# Nanobody variants against an ABM domain-containing protein

The target was an ABM domain-containing protein from the Rhizobium/Agrobacterium group.

Target sequence: MSITVVVSIKGTSVEKIREVATARPDLSEALGTLLKKHGVISHKRYHNGDDILDIDEWESEEGFQNFLTEARPLIDELARLRGSETPTDKVWFPL

Starting nanobody, numbered sequentially along the chain: QVQLVESGGGLVQPGGSLRLSCAASGFTDDIAFMAWFRQAPGKEREGVSWLNSVLNLETYVDSVKDRFTISRHNANNTVYLQMNMLKPEDTAIYYCAARVVRKIRGTRYPRDYWGQGTQVTVSS

Co-folded model of the target and the binder:
Amino acid sequence: MSITVVVSIKGTSVEKIREVATARPDLSEALGTLLKKHGVISHKRYHNGDDILDIDEWESEEGFQNFLTEARPLIDELARLRGSETPTDKVWFPL
Amino acid sequence: QVQLVESGGGLVQPGGSLRLSCAASGFTDDIAFMAWFRQAPGKEREGVSWLNSVLNLETYVDSVKDRFTISRHNANNTVYLQMNMLKPEDTAIYYCAARVVRKIRGTRYPRDYWGQGTQVTVSS
Repeated sequence: MSITVVVSIKGTSVEKIREVATARPDLSEALGTLLKKHGVISHKRYHNGDDILDIDEWESEEGFQNFLTEARPLIDELARLRGSETPTDKVWFPL
Repeated sequence: QVQLVESGGGLVQPGGSLRLSCAASGFTDDIAFMAWFRQAPGKEREGVSWLNSVLNLETYVDSVKDRFTISRHNANNTVYLQMNMLKPEDTAIYYCAARVVRKIRGTRYPRDYWGQGTQVTVSS
């Protein structure tokens, strides 16, 4: 069963995300690879100036949880480079 | 099996422009990103630009920032590299690369594919 995951990244900007991606394209490649590996369907990113919000669709909750497990060191390193808090996730199920 | 074919290379004077194309065929729905690399004579191959189709990010090595633009035409699975303000140090063989994440027997495996390369020469 597919799920929606709402990801909140507080205290960062589109500019900072692009700056980190430019400095470390290997990390962005690895993140995208792991997302696809574990069954992300779509990834949409929004901002409100101070924060980033991702609306992600996943093929399954199992895939999302496996992604988190494998990607934890990468997610933490990206947060460190941005100078932001580690992202928080909220899982939503279809009715 | 993904196949990548580059085109658009050539000889150009400093300050000129070229547009490289990379046509992808095969299992293209599984492509996680496409990228351009280059290799100058006597040097190691280096990354130039990346189009991350999962994260919707375009990135560039500093030496080409603001001069090169990577883009994708989804309808024909073609990635472009628009190269402006070309310099002699941009002279290299340019390679298209793609990372494909395919599901085989319930497990997904990443694989990288490379094109044959196209020569870009910037010389007066």

All structures and outcomes here were predicted by computation, and no binding was measured.

## 1. N56G/I104V/R108L

For the N56G/I104V/R108L variant, the predicted strength of binding shrank sharply against the starting design, which remained the incumbent. No reliable bound pose emerged. In the starting binder, N56 in CDR2 only grazed target H43, and I104 in CDR3 had no lasting contact. R108, also in CDR3, lay against target K37, hydrogen-bonded to its backbone and formed a salt bridge with target E59. Leucine cannot make those polar side-chain contacts, so R108L was the likeliest cause, though this variant did not isolate it.

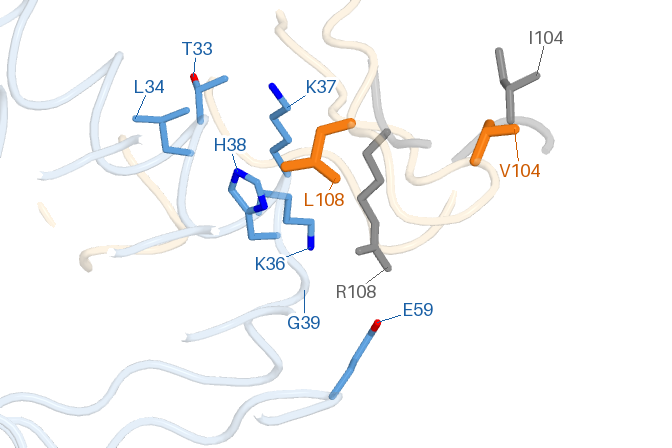
R108L and I104V laid onto the earlier pose near target K37 and E59, with old side chains gray, new ones orange and target residues blue. Dashes in these pictures mark polar contacts in a single prediction; the discussion ignores those that don't recur across predictions.

## 2. L57D

As for L57D, the binder was predicted to hold the target more loosely. L57 in CDR2 had rested on target R18 and A21, whereas aspartate merely brushed target S28. Binder E58 also lost its salt bridge to target R18, and binder T59 left target A21. An acid might have paired with the arginine, but this spot appeared to need leucine's nonpolar surface.

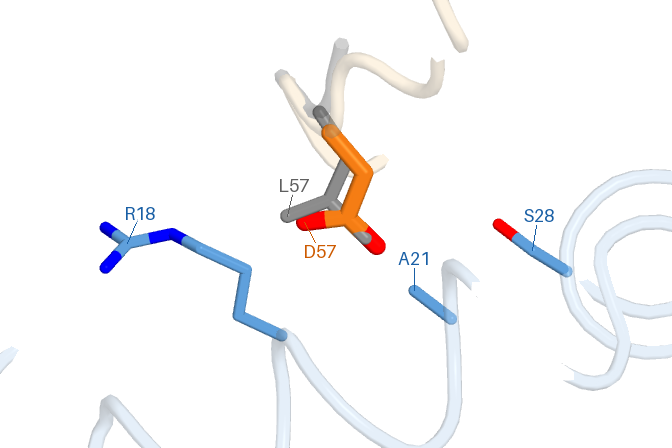
L57D with target R18, A21 and S28.

## 3. F33L/L55I/R108L

The predicted outcome of F33L/L55I/R108L was a large loss of binding, with no trustworthy pose. Binder F33 in CDR1 had lain against target E29, and binder L55 in CDR2 against target S28, L31 and H43. The changes removed a flat ring, moved a branch point closer to the backbone and again took away the charge at 108. Their effects could not be separated.

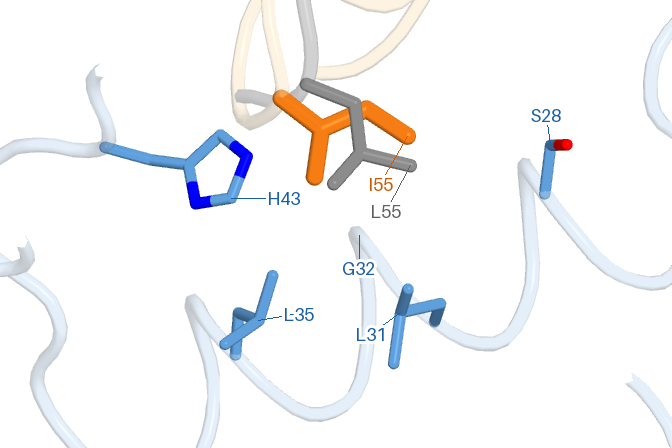
L55I with target S28, L31, L35 and H43.

## 4. F33H/I104V/T107S

The F33H/I104V/T107S variant was predicted to gain affinity and became the incumbent, carrying all three changes forward. Binder H33 sat against target E29 as phenylalanine had, and CDR3 positions 104 and 107 made no lasting contact before or after. A ring able to donate hydrogen bonds plausibly suited the neighboring glutamate better. However, the contacts showed no new bond, and no single change could be credited.

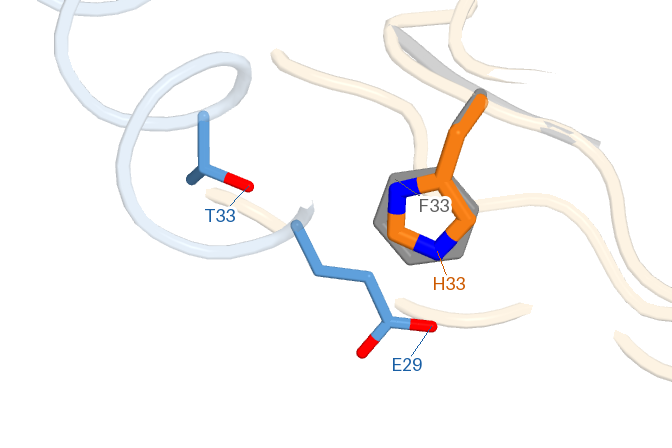
F33H with target E29 and T33.

## 5. V54I

The V54I variant's modelled engagement with the target faded. Isoleucine at this CDR2 position touched target G32, L35 and K36, just as valine had, so the contacts did not explain the loss. Glycine lets a partner come very close to a helix, and valine may already have filled the available room.

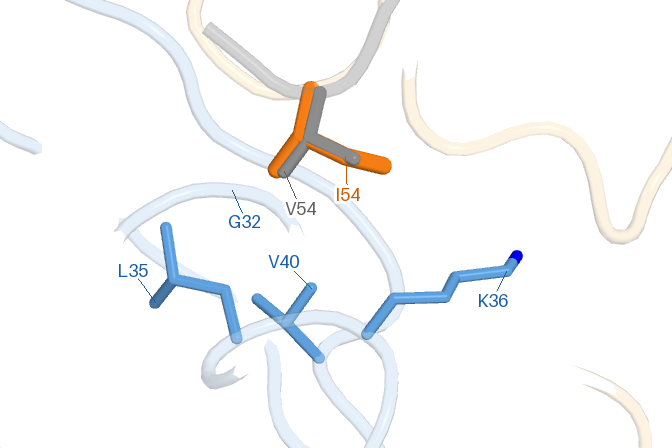
V54I with target G32, L35, K36 and V40.

## 6. A32L

A32L greatly weakened predicted binding. Binder A32 in CDR1 had only skimmed target G32 and K36. Leucine pressed on target T33 and K36, and binder D30 gained a salt bridge to that lysine. In CDR3, however, R99 stopped packing against target T33 and V101 left target K37. The added bulk seemed to win local contact at the expense of the neighboring loop's fit.

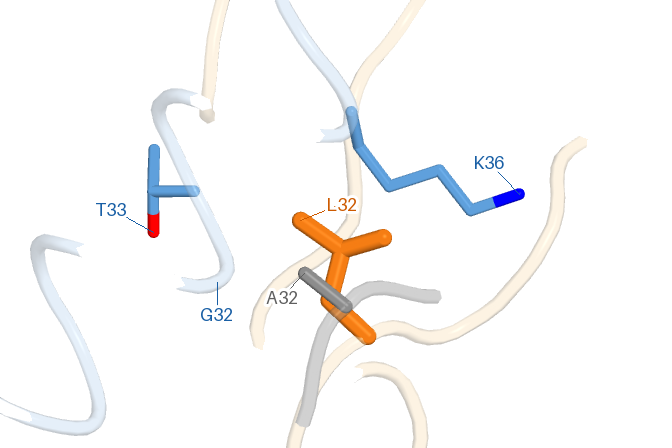
A32L with target G32, T33 and K36.

## 7. L55K

For the L55K variant, the computed strength of binding fell steeply, and the binder could not be placed reliably. Binder L55 had fitted among target S28, L31 and H43. Lysine offers a long carbon chain too, but its charged tip was probably costly to bury in this partly nonpolar patch.

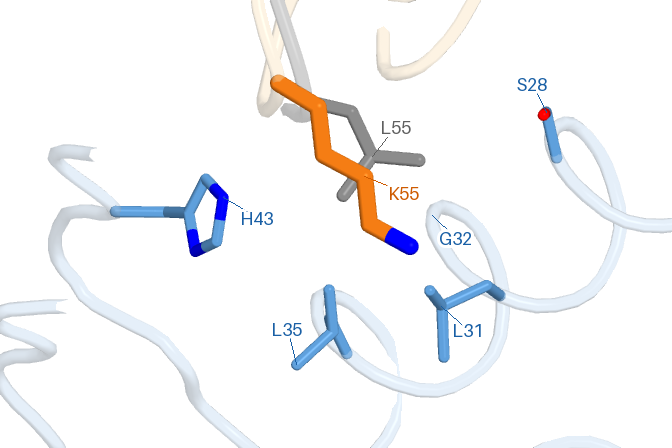
L55K laid onto the earlier pose, with target S28, L31, L35 and H43.

## 8. H33F/V54I/K103R

With H33F/V54I/K103R, the binder was expected to bind more loosely than the incumbent. The restored F33 still lay against target E29. Binder I54 kept target L35 but traded G32 and K36 for V40, while binder L55 shifted from target S28 to L35. In CDR3, where K103 had made no lasting contact, arginine formed a salt bridge to target E59. That bridge did not make the combination favorable. Since V54I had already cost predicted affinity alone, the merits of the other two changes remained unclear.

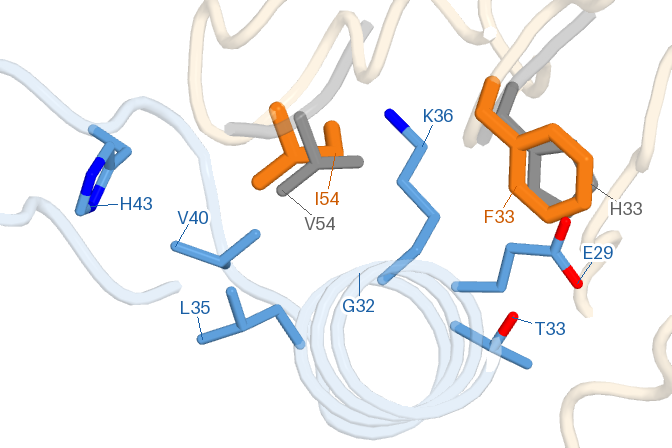
V54I and H33F with target E29, G32, L35, K36 and V40.

## 9. R108L

The computed outcome of R108L alone was a severe loss of binding, again without a dependable pose. In the incumbent, binder R108 lay along target K37 and paired with target E59. Leucine could mimic part of arginine's nonpolar stem, but neither its reach nor its charge. This change could have been enough to account for the losses in variants 1 and 3, which therefore said little about their other changes.

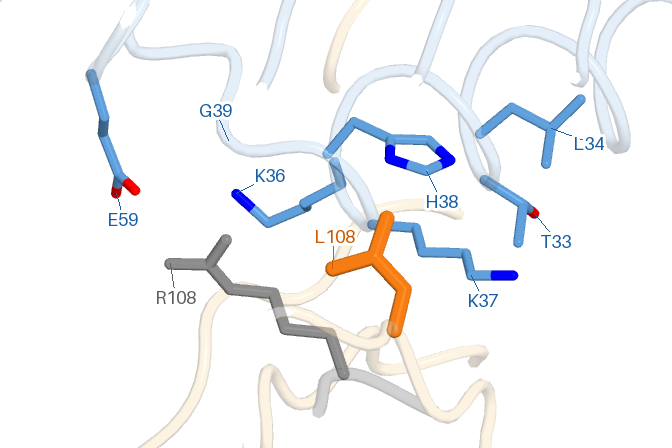
R108L laid onto the earlier pose, with target K37, H38, G39 and E59.

## 10. W50K

The W50K variant was predicted to lose much of its affinity and yielded no credible pose. Binder W50 in CDR2 had covered target P25 and E29 and hydrogen-bonded to the glutamate. Lysine could in principle pair with that acid, but it lacks the broad, rigid face that aromatic rings present to proline. The ring probably mattered more than a complementary charge.

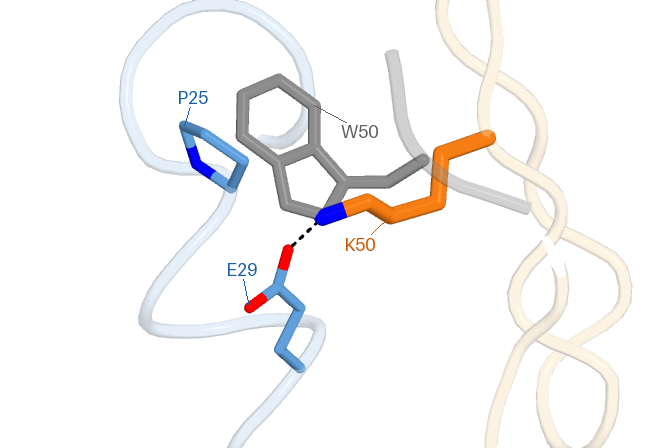
W50K with target P25 and E29.

## 11. D29S

The D29S variant's predicted engagement with the target waned. Binder D29 in CDR1 had made only glancing contact with target K36 in the incumbent, whereas S29 formed a backbone hydrogen bond to it. Binder L55 also moved from target S28 to L35. These contacts gave no clear reason for the loss. Removing a negative charge near target K36 and K37 may have reduced longer-range attraction.

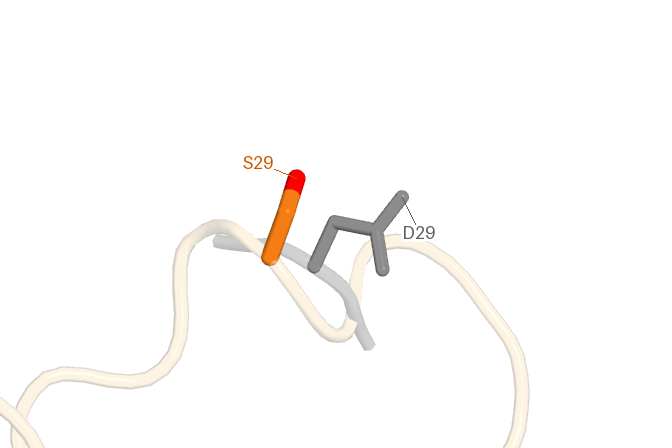
Close-up of D29S, with no target residue near enough to be drawn.

## 12. D30N

D30N weakened modelled binding. Both aspartate and asparagine at this CDR1 position made only marginal contact with target K36. Because the two are similar in shape, the lost charge was the simplest explanation. Together with D29S, this suggested that acids facing the target's lysines helped even without a persistent salt bridge.

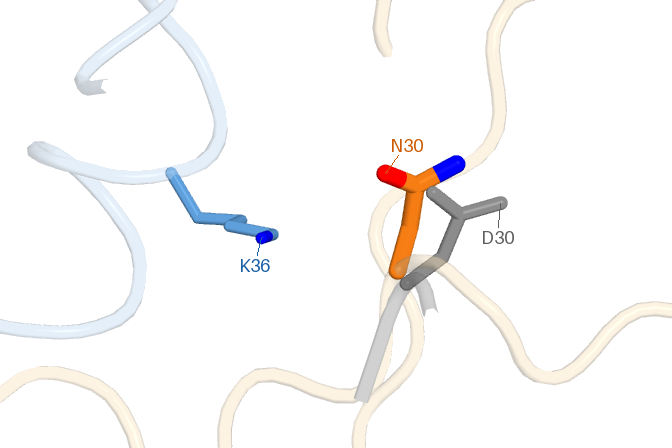
D30N with target K36.

## 13. L55Y

For the L55Y variant, the expected strength of binding dropped heavily, and no convincing pose was found. Tyrosine's long, rigid ring was probably too large for the space leucine had occupied among target S28, L31 and H43. Taken with L55K, this pointed to a site that needed a compact, nonpolar side chain.

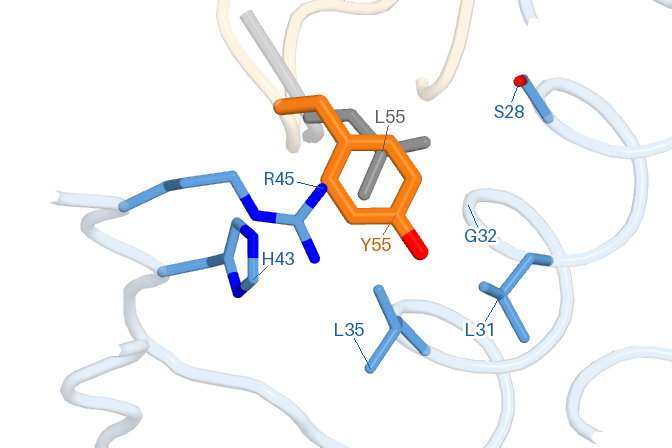
L55Y with target S28, L31, L35, H43 and R45.

## 14. A32L/H33F/V54I

In the case of A32L/H33F/V54I, the binder was predicted to bind more loosely. Binder L32 leaned on target T33, in place of alanine's faint contacts with target G32 and K36, and binder F33 stayed against target E29. Binder I54 kept only target L35, and binder V101 lost target K37, as it had with A32L alone. Crowding along the target helix was again plausible. The loss was milder than for A32L alone, so the effects did not simply add, and the contacts did not show why.

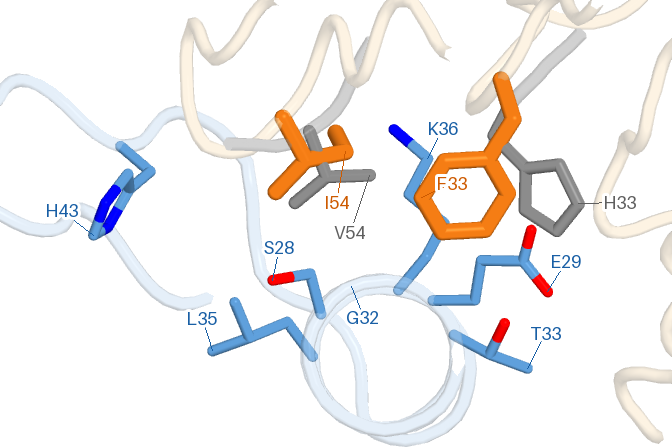
V54I and H33F with target E29, G32, T33, L35 and K36.

## 15. R108S

The predicted outcome of R108S was a large loss of binding. Binder S108 still touched target K37 and hydrogen-bonded to its backbone, but the salt bridge to target E59 was gone. Binder K103 paired with that glutamate instead, while binder R99 lost its hydrogen bond to target T33. A charge supplied from elsewhere in CDR3 apparently could not replace R108, perhaps because the loop had to shift to deliver it.

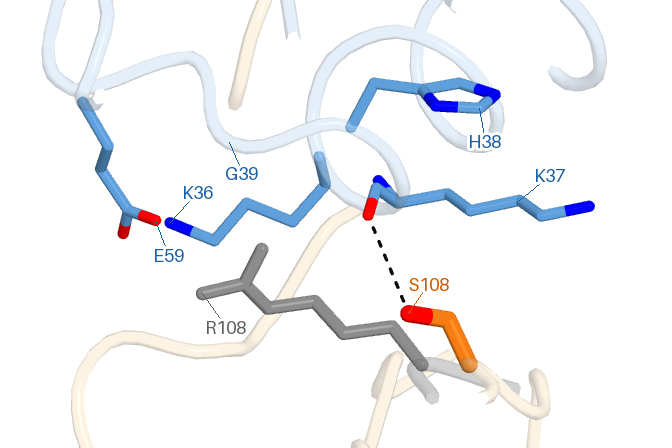
R108S with target K37, G39 and E59.

## 16. R99N

The R99N variant was predicted to gain affinity and replaced the incumbent, so N99 was carried forward. Asparagine in CDR3 preserved both the packing and the hydrogen bond that arginine had made with target T33. The gains appeared in CDR1, where A32 settled against target K36 and H33 added hydrogen bonds to target T33 and the backbone of target E29. Binder L55 gave up target S28. The shorter, neutral side chain probably left CDR1 room to sit closer to the helix.

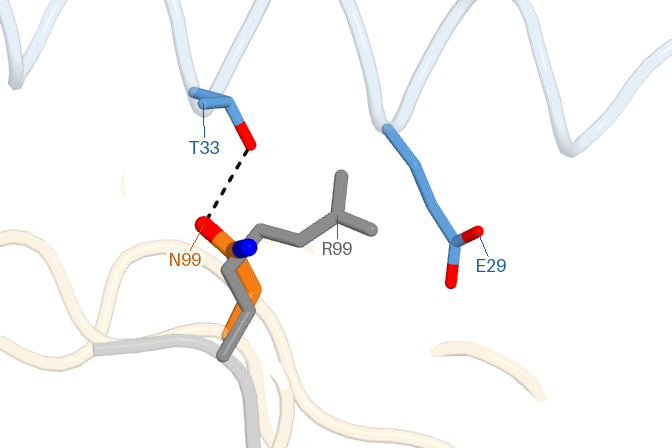
R99N with target E29 and T33.

## 17. I31W/H33R/R108K

The I31W/H33R/R108K variant's computed engagement with the target fell away sharply. Binder W31 in CDR1 only grazed target K36, as isoleucine had. Binder R33 kept contact with target E29 and formed a salt bridge to it, but lacked histidine's hydrogen bonds to that residue's backbone and to target T33. Binder K108 kept the bridge to target E59 but no longer lay against target K37. Charge pairing seemed insufficient without the close fit, although the loss could not be assigned to one change.

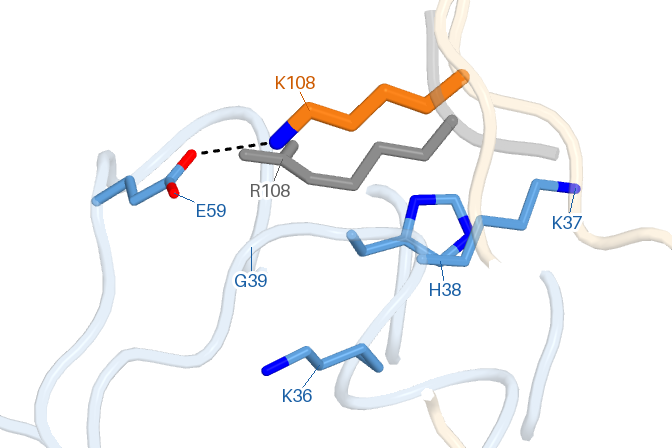
R108K with target K36, K37 and E59.

## What the predictions favored for this target

The best design was the R99N variant, which differed from the start by F33H/R99N/I104V/T107S. It was predicted to bind far better than the starting nanobody, and its interface was modelled with confidence.

Final sequence: QVQLVESGGGLVQPGGSLRLSCAASGFTDDIAHMAWFRQAPGKEREGVSWLNSVLNLETYVDSVKDRFTISRHNANNTVYLQMNMLKPEDTAIYYCAANVVRKVRGSRYPRDYWGQGTQVTVSS

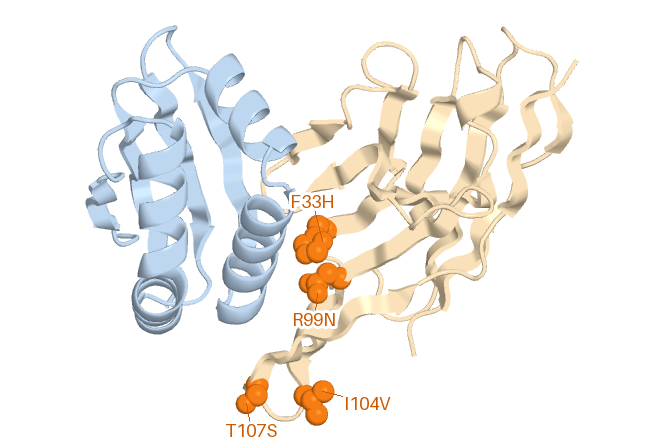
The whole final complex, with the target pale blue, the binder pale orange and side chains that differ from the start as orange spheres.

The interface ran mainly along the target's helical surface from A21 to K37, and the predictions favored a close fit over added bulk or extra salt bridges. In CDR2, they favored the broad ring of W50 over target P25 and E29, the small V54 against target G32, L35 and K36, and the compact L55 against target L31, L35 and H43. A nonpolar L57 was preferred to an acid beside target A21. Binder N52, which hydrogen-bonded to the backbone of target S28, and binder T59, on target A21 and T22, were never varied.

Around target E29 and T33, the predictions favored modestly sized hydrogen-bonding side chains, with binder H33 and N99 next to a small A32. Of the changes retained, only R99N was shown to help by itself. Near target K36, they favored keeping the binder's acids D29 and D30. At binder 108 they favored arginine, which both lay along target K37 and reached target E59. Binder V101 and P110, also never varied, added nonpolar contact with target K36/K37 and T33, respectively.

The changes to avoid, by these predictions, were extra bulk at binder 32 or 54, lysine at 50 or 55, tyrosine at 55, aspartate at 57, removal of the acid at 29 or 30, and leucine or serine at 108.